A protein surface that mixes charged side chains with exposed hydrophobic ones poses a double problem: a binder must cover the nonpolar parts without stranding polar groups away from water. The site examined here, a largely helical patch on a stress-response A/B barrel domain-containing protein, was such a surface, and the binder was a nanobody. All structures and binding effects described here were computed, not measured.

Target sequence: MELCLAINLRMEHHVYFWLNEDRQTDHDRVFFEKGIEALLLSPNVASSHWGKPAATPERTVTDHSFDYAISLKFDSIESHKSYQEGDPIHDEFISEFKEWWSKVLVMDLA

Starting nanobody: DVQLVESGGGLVQAGGSLRLSCAASGFTASDDNMYWGRQAPGKGREWVSGIAKGTEATAYAKSVKGRFTISRDNAKNTLYLQMNNLKPEDTALYYCARRVTDPGNVFYWGQGTQVTVSS

In silico complex, binder last:
């Protein structure tokens, strides 16, 4: 794909996961972490980072209650669409883990 | 100088097995996401399998899941693809790839090794 032919801007896709109470064992967490690492193999994702809540001071505006978060950068909105629709790596992650979380929060920015 | 050299291809009967190797040089293979892809005559390139940097997390195309296994030997700086229960539709040029995401989203490919599966 020639980037110079598209006016689509880079975008970031941030997803925060709260796992179910019955998915908090060490084995479950390792398995979920491996799932995240497999997800980040997607060719549609330009760059990524994932983690757990950082050990920063708790403030009134700080929410460290999530279990995991991923931060994905896409070169374009079209790459993000390809990731969300028809990406077999994304589909496998959803199929495997959609019943593992009680809450998911997505924040997209551009 | 980055090099990826595939080997292990050949002619095999349907139902057979092959193990492909990808010798990496000029970088540490465990520091990057590494992949196997393939291209059959008259078809576009197809992603086959990937293994994540820093971990052993793996992913597979639906058509090969359960039959193919990607792995990495960090001491030999070598990527492998164990292919079991091969089918004629697996016939393709198989290549390994290195993905560099900083800067950009850049792939480096090897020249490939031919796998031919006879029915």
């Amino acid at each position: 794909m020639e980037l110079c032919l598209a006016i689509n801007l880079r975008m970031e896709h941030h997803v925060y996961f709260w796992l179910n109470e019955d998915r908090q064992t060490d084995h479950d967490r390792v398995f979920f972490e491996k799932g995240i690492e497999a997800l980040l193999l997607s060719p549609n994702v330009a760059s990524s980072h994932w983690g757990k809540p950082a050990a920063t001071p708790e403030r009134t505006v700080t929410d460290h209650s999530f279990d995991y978060a991923i931060s994905l950068k896409f070169d374009s909105i079209e790459s993000h669409k390809s990731y969300q629709e028809g990406d077999p790596i994304h589909d496998e992650f959803i199929s495997e883990f959609k019943e593992w979380w009680s809450k998911v929060l997505v924040m997209d920015l551009a | 100088d980055v090099q990826l050299v595939e080997s292990g291809g050949g002619l095999v009967q349907a139902g057979g097995s092959l193990r492909l190797s990808c010798a990496a040089s000029g970088f540490t293979a465990s520091d990057d996401n590494m992949y196997w892809g393939r291209q059959a005559p008259g078809k576009g390139r197809e992603w086959v399998s990937g293994i994540a940097k820093g971990t052993e997390a793996t992913a597979y195309a639906k058509s090969v899941k359960g039959r193919f296994t990607i792995s990495r030997d960090n001491a030999k700086n070598t990527l492998y693809l164990q292919m079991n229960n091969l089918k004629p539709e697996d016939t393709a040029l198989y290549y390994c790839a290195r993905r560099v995401t900083d800067p950009g989203n850049v792939f480096y490919w090897g020249q490939g090794t031919q796998v031919t599966v006879s029915s």

Numbering runs sequentially along each chain, and residues are the binder's unless assigned to the target. Each step made one substitution in the baseline, the best design up to that point.

## Step 1: Asp102 to Ile

Computed binding was about unaltered by Asp102 to Ile, which was not kept. Neither side chain at this CDR3 position touched the target steadily, which probably explains why removing the charge mattered little.

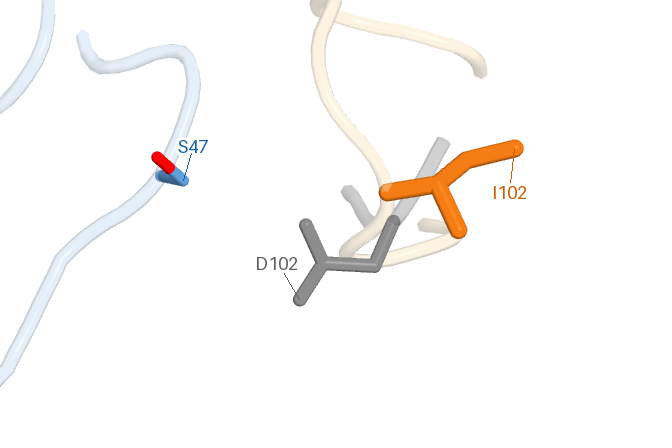
Asp102 to Ile near target Ser47, with the old side chain gray, the new one orange and the target blue. The close-ups each come from a single predicted structure, whose polar contacts are dashed; the description keeps to bonds found in a majority of the models.

## Step 2: Ala59 to Gly

By the model's reckoning, the Ala59 to Gly variant was a weaker binder than the baseline. Ala59, in CDR2, had rested against target Ile89, whereas the variant could not be placed reliably. Losing the methyl group may have removed useful packing or loosened the backbone.

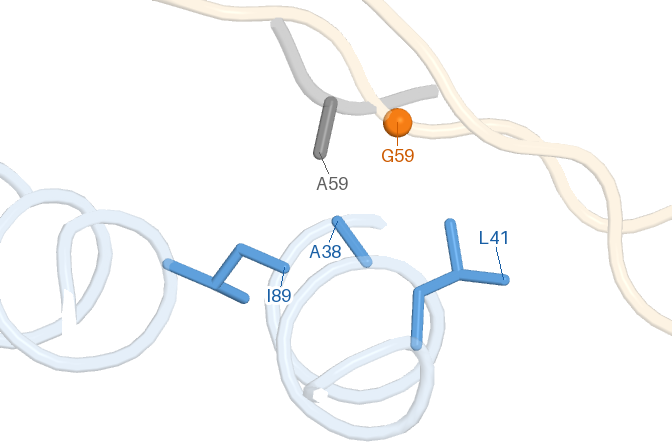
Ala59 to Gly, with target Ala38, Leu41 and Ile89.

## Step 3: Thr55 to Leu

Thr55 to Leu greatly helped predicted binding, and this variant became the baseline. Threonine at this CDR2 position had touched only target Glu37. Leucine lay against target Glu33, Lys34 and Glu37, and its backbone and that of binder Glu56 hydrogen-bonded to target Glu37.

These charged helix residues have nonpolar stems, which the longer leucine plausibly covered while leaving their tips in water. Elsewhere, Ala59 gained contact with target Leu41, and Arg99 bonded to the backbone of target Ala46. The gain came despite Tyr35 and Arg99 losing hydrogen bonds to the target backbone around Leu41.

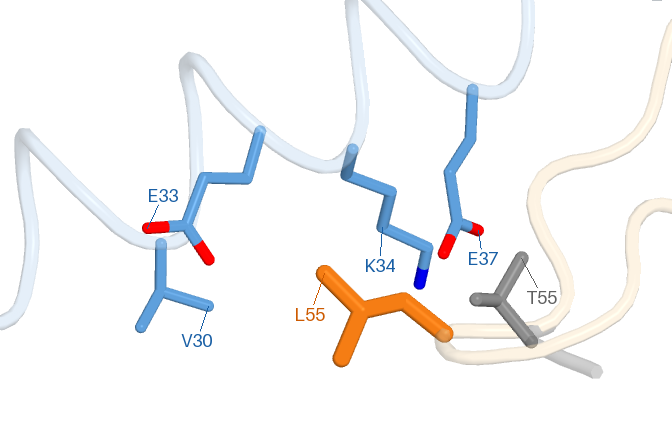
Thr55 to Leu, with target Val30, Glu33, Lys34 and Glu37.

## Step 4: Leu55 to Lys

The Leu55 to Lys form was predicted to grip the target far less tightly. Lysine kept none of leucine's steady contacts with the helix, and Glu56 lost its bond to target Glu37. Despite the target's nearby glutamates, no salt bridge formed, perhaps because the flexible, charged chain preferred water.

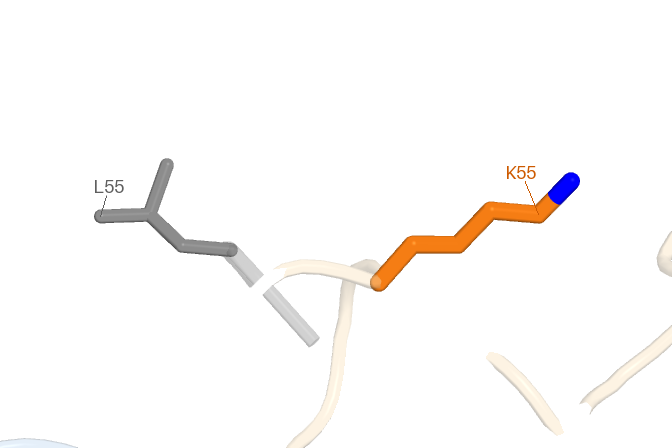
Leu55 to Lys, with the old binder laid onto the new pose and no target residue close enough to draw.

## Step 5: Ala57 to Gln

Ala57 to Gln was likely a large setback. In CDR2, Ala57 had nestled against target Lys34, Glu37 and Ala38, with its backbone bonded to that glutamate. The variant had no dependable bound arrangement, possibly because glutamine was too long for the space.

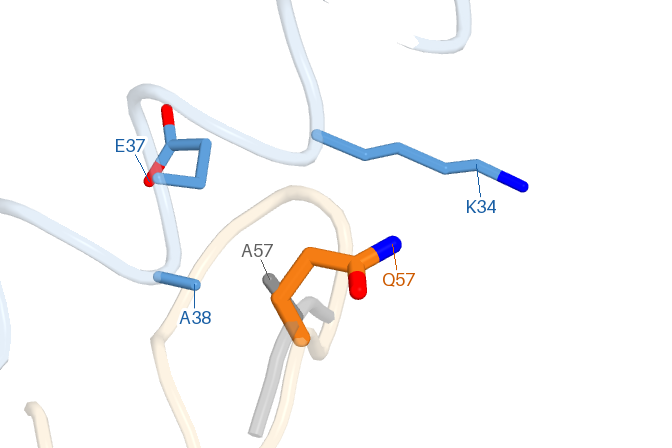
Ala57 to Gln, with target Lys34, Glu37 and Ala38.

## Step 6: Asn33 to His

The computation for Asn33 to His gave much weaker binding. Histidine kept this CDR1 position's contact with target Leu41 and added a hydrogen bond to the backbone of target Leu40. Other hydrogen bonds also appeared, but Trp47, Glu56 and Ala59 lost their respective contacts with target Pro43, Glu37 and Leu41. The ring may have gained locally at the expense of the wider fit.

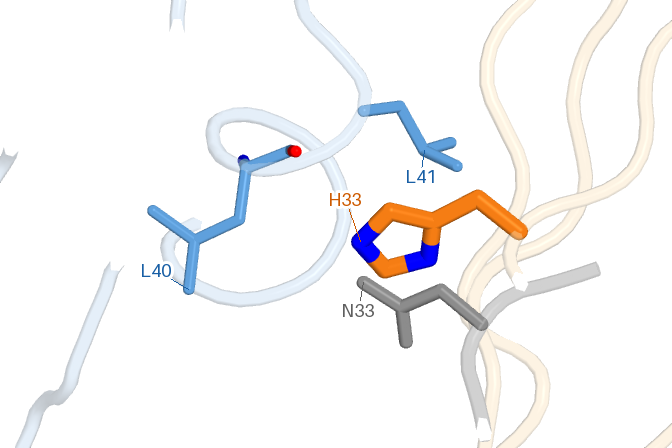
Asn33 to His, with target Leu40 and Leu41.

## Step 7: Leu55 to Val

The model rated the Leu55 to Val variant a far weaker binder than the baseline. Valine touched target Glu37 but not Glu33 or Lys34, and the backbone hydrogen bonds from binder positions 55 and 56 disappeared. Hydrophobicity without leucine's reach was apparently insufficient.

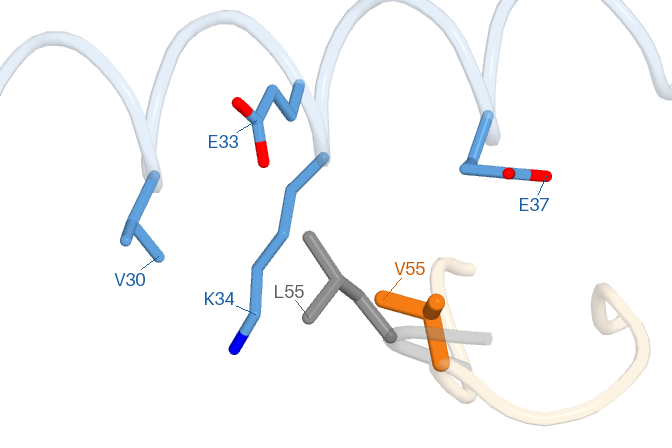
Leu55 to Val, with target Val30, Glu33, Lys34 and Glu37.

## Step 8: Ile51 to Leu

Ile51 to Leu neither helped nor hurt predicted binding appreciably, so the baseline stood. Both isomers only grazed target Leu41, suggesting that this CDR2 side chain contributed little directly.

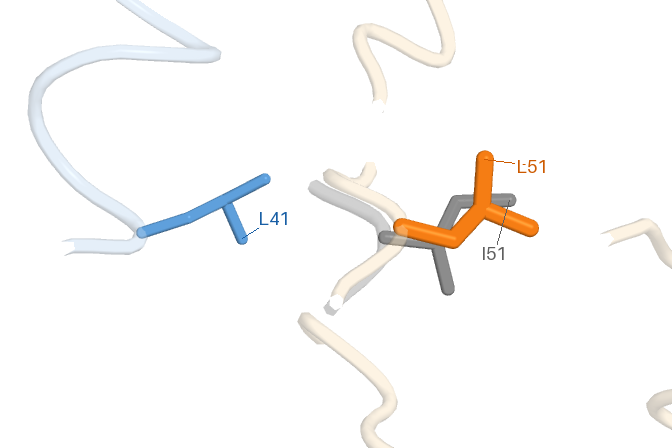
Ile51 to Leu, with target Leu41.

## Step 9: Gly50 to Tyr

The Gly50 to Tyr form had a much looser predicted grip. Gly50, in CDR2, had only brushed target Leu41, and with tyrosine no credible complex emerged. A position making little contact may still lack room for an aromatic ring.

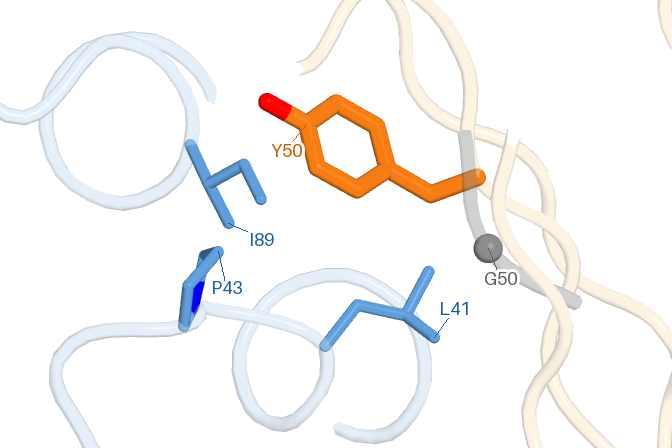
Gly50 to Tyr, with target Leu41, Pro43 and Ile89.

## Step 10: Ala52 to Leu

Ala52 to Leu was probably a major setback. This CDR2 alanine had sat against target Glu37 and Leu41, while the variant's placement was uncertain. The methyl group may already have filled the available space.

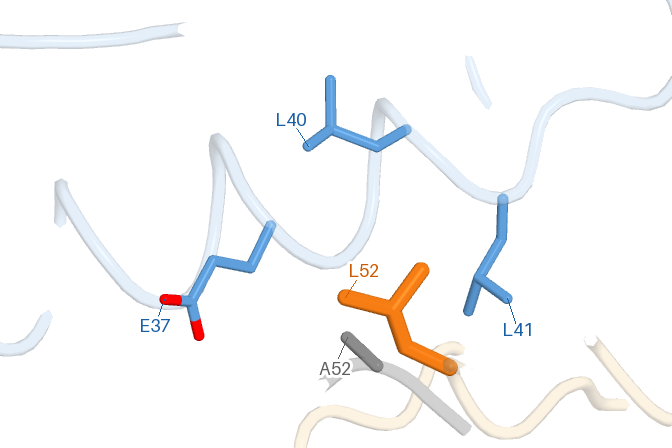
Ala52 to Leu, with target Glu37, Leu40 and Leu41.

## Step 11: Thr58 to Tyr

Far weaker binding was computed for Thr58 to Tyr. This CDR2 threonine had made only marginal contact with target Ala38 and Leu41, and the variant yielded no trustworthy binding geometry. The contacts did not explain so large a loss.

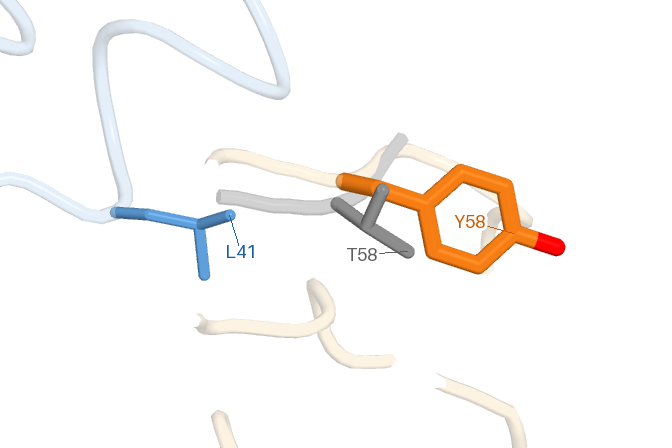
Thr58 to Tyr, with target Leu41.

## Step 12: Ala57 to Thr

As modelled, the Ala57 to Thr variant was a much weaker binder than the baseline. Threonine touched target Glu37 and Ala38 and hydrogen-bonded to the former, but lost target Lys34. The binder shifted, parting Ala52 from target Glu37 and Leu55 from target Glu33. The branched side chain seemingly disturbed the loop's close fit.

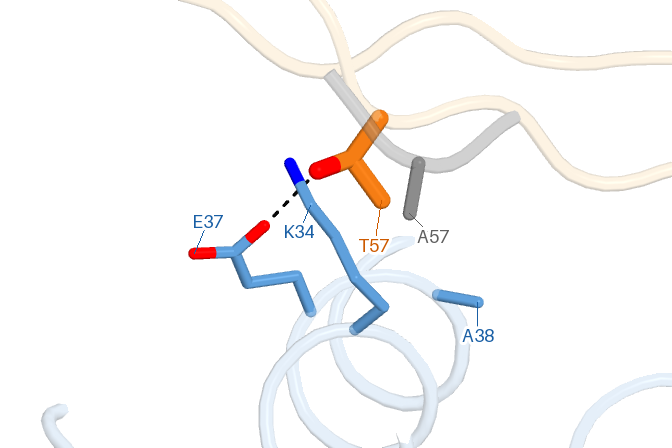
Ala57 to Thr, with target Lys34, Glu37 and Ala38.

## Step 13: Asn33 to Met

Asn33 to Met hurt predicted binding. Methionine reached target Leu40 as well as Leu41, but Leu55 and Glu56 lost their backbone bonds to target Glu37. As with histidine, a larger residue here appeared to unsettle CDR2, although the penalty was smaller.

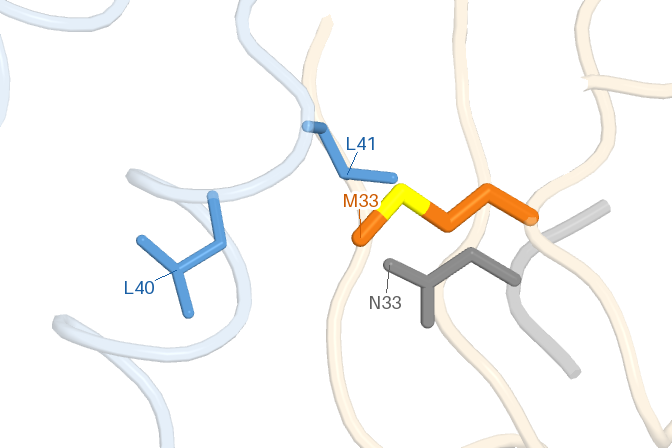
Asn33 to Met, with target Leu40 and Leu41.

## Step 14: Ala57 to Val

The Ala57 to Val form was predicted to hold the target far less tightly. Valine retained contact with target Glu37 and Ala38 but lost the backbone hydrogen bond, and Leu55 came away from target Glu33 and Lys34. Nonpolar valine thus fared like polar threonine, pointing to size as the problem.

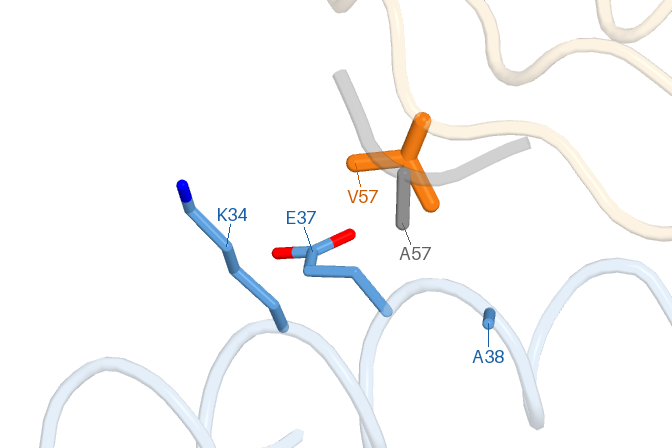
Ala57 to Val, with target Lys34, Glu37 and Ala38.

## Step 15: Leu55 to Ser

Leu55 to Ser was likely a severe setback. Where leucine had lain along the helix, serine scarcely reached target Glu37, and Glu56 lost its bond to that residue. Tyr35 and Arg99 regained hydrogen bonds to the target backbone, but these apparently could not replace the lost packing.

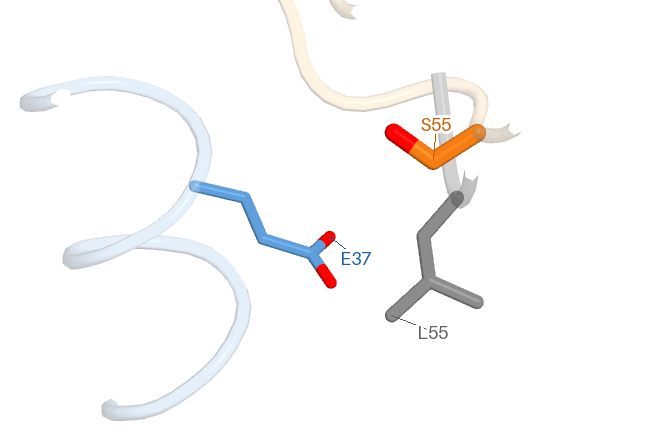
Leu55 to Ser, with target Glu37 and the old binder laid onto the new pose.

## Step 16: Arg99 to Lys

Tighter binding was computed for Arg99 to Lys, which joined Leu55 in the baseline. Both residues at this CDR3 position hydrogen-bonded to the backbone of target Val45 and Ala46, so the contacts did not explain the gain. Lysine's compact ammonium group may have fitted the backbone carbonyls more easily than arginine's broad guanidinium.

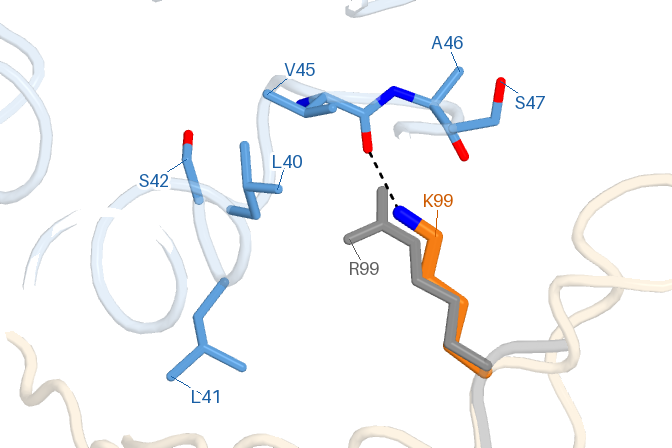
Arg99 to Lys, with target Leu40, Leu41, Ser42, Val45, Ala46 and Ser47.

## Step 17: Ala57 to Val alongside Lys99

By the model's estimate, Ala57 to Val made a far weaker binder than the new baseline. Of alanine's partners, valine kept only target Ala38. The binder shifted, and Leu55 lost its contact with target Glu33 and its bond to target Glu37. Lys99 evidently did not make position 57 more tolerant.

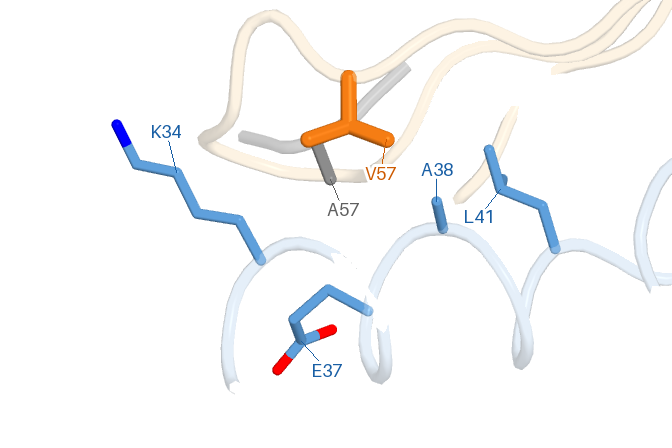
Ala57 to Val, with target Lys34, Glu37, Ala38 and Leu41.

## The resulting design

The best design overall carried Thr55 to Leu and Arg99 to Lys. It ranked far above the start in predicted binding, and its interface was modelled with moderate confidence.

Final nanobody: DVQLVESGGGLVQAGGSLRLSCAASGFTASDDNMYWGRQAPGKGREWVSGIAKGLEATAYAKSVKGRFTISRDNAKNTLYLQMNNLKPEDTALYYCARKVTDPGNVFYWGQGTQVTVSS

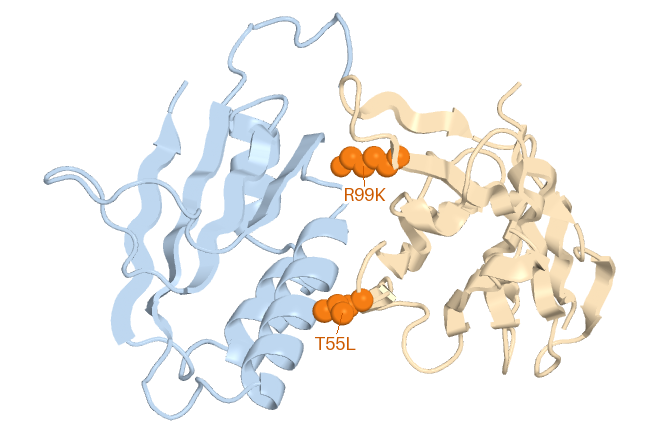
The final complex, with the target pale blue, the binder pale orange and the side chains that differ from the start as orange spheres.

The predictions favored a CDR2 lying close against the target helix, with leucine at 55 spanning target Glu33, Lys34 and Glu37, and the backbone of binder positions 55 to 57 bonding to target Glu37. Around it they favored small residues: glycine at 50 and alanine at 52, 57 and 59. Asparagine was preferred at 33, beside target Leu41, and lysine at 99, against the backbone of target Val45 and Ala46. Untested positions completed the interface: Tyr35 on target Leu41, Trp47 on target Pro43 and Ile89, Asn105 on target Ala46 and Ser47, and Lys65 in a salt bridge with target Glu92.

The predictions disfavored shorter or positively charged side chains at 55, glycine at 59, and added bulk at 33, 50, 52, 57 or 58. Above all, they favored preserving CDR2's snug fit over gaining hydrogen bonds elsewhere.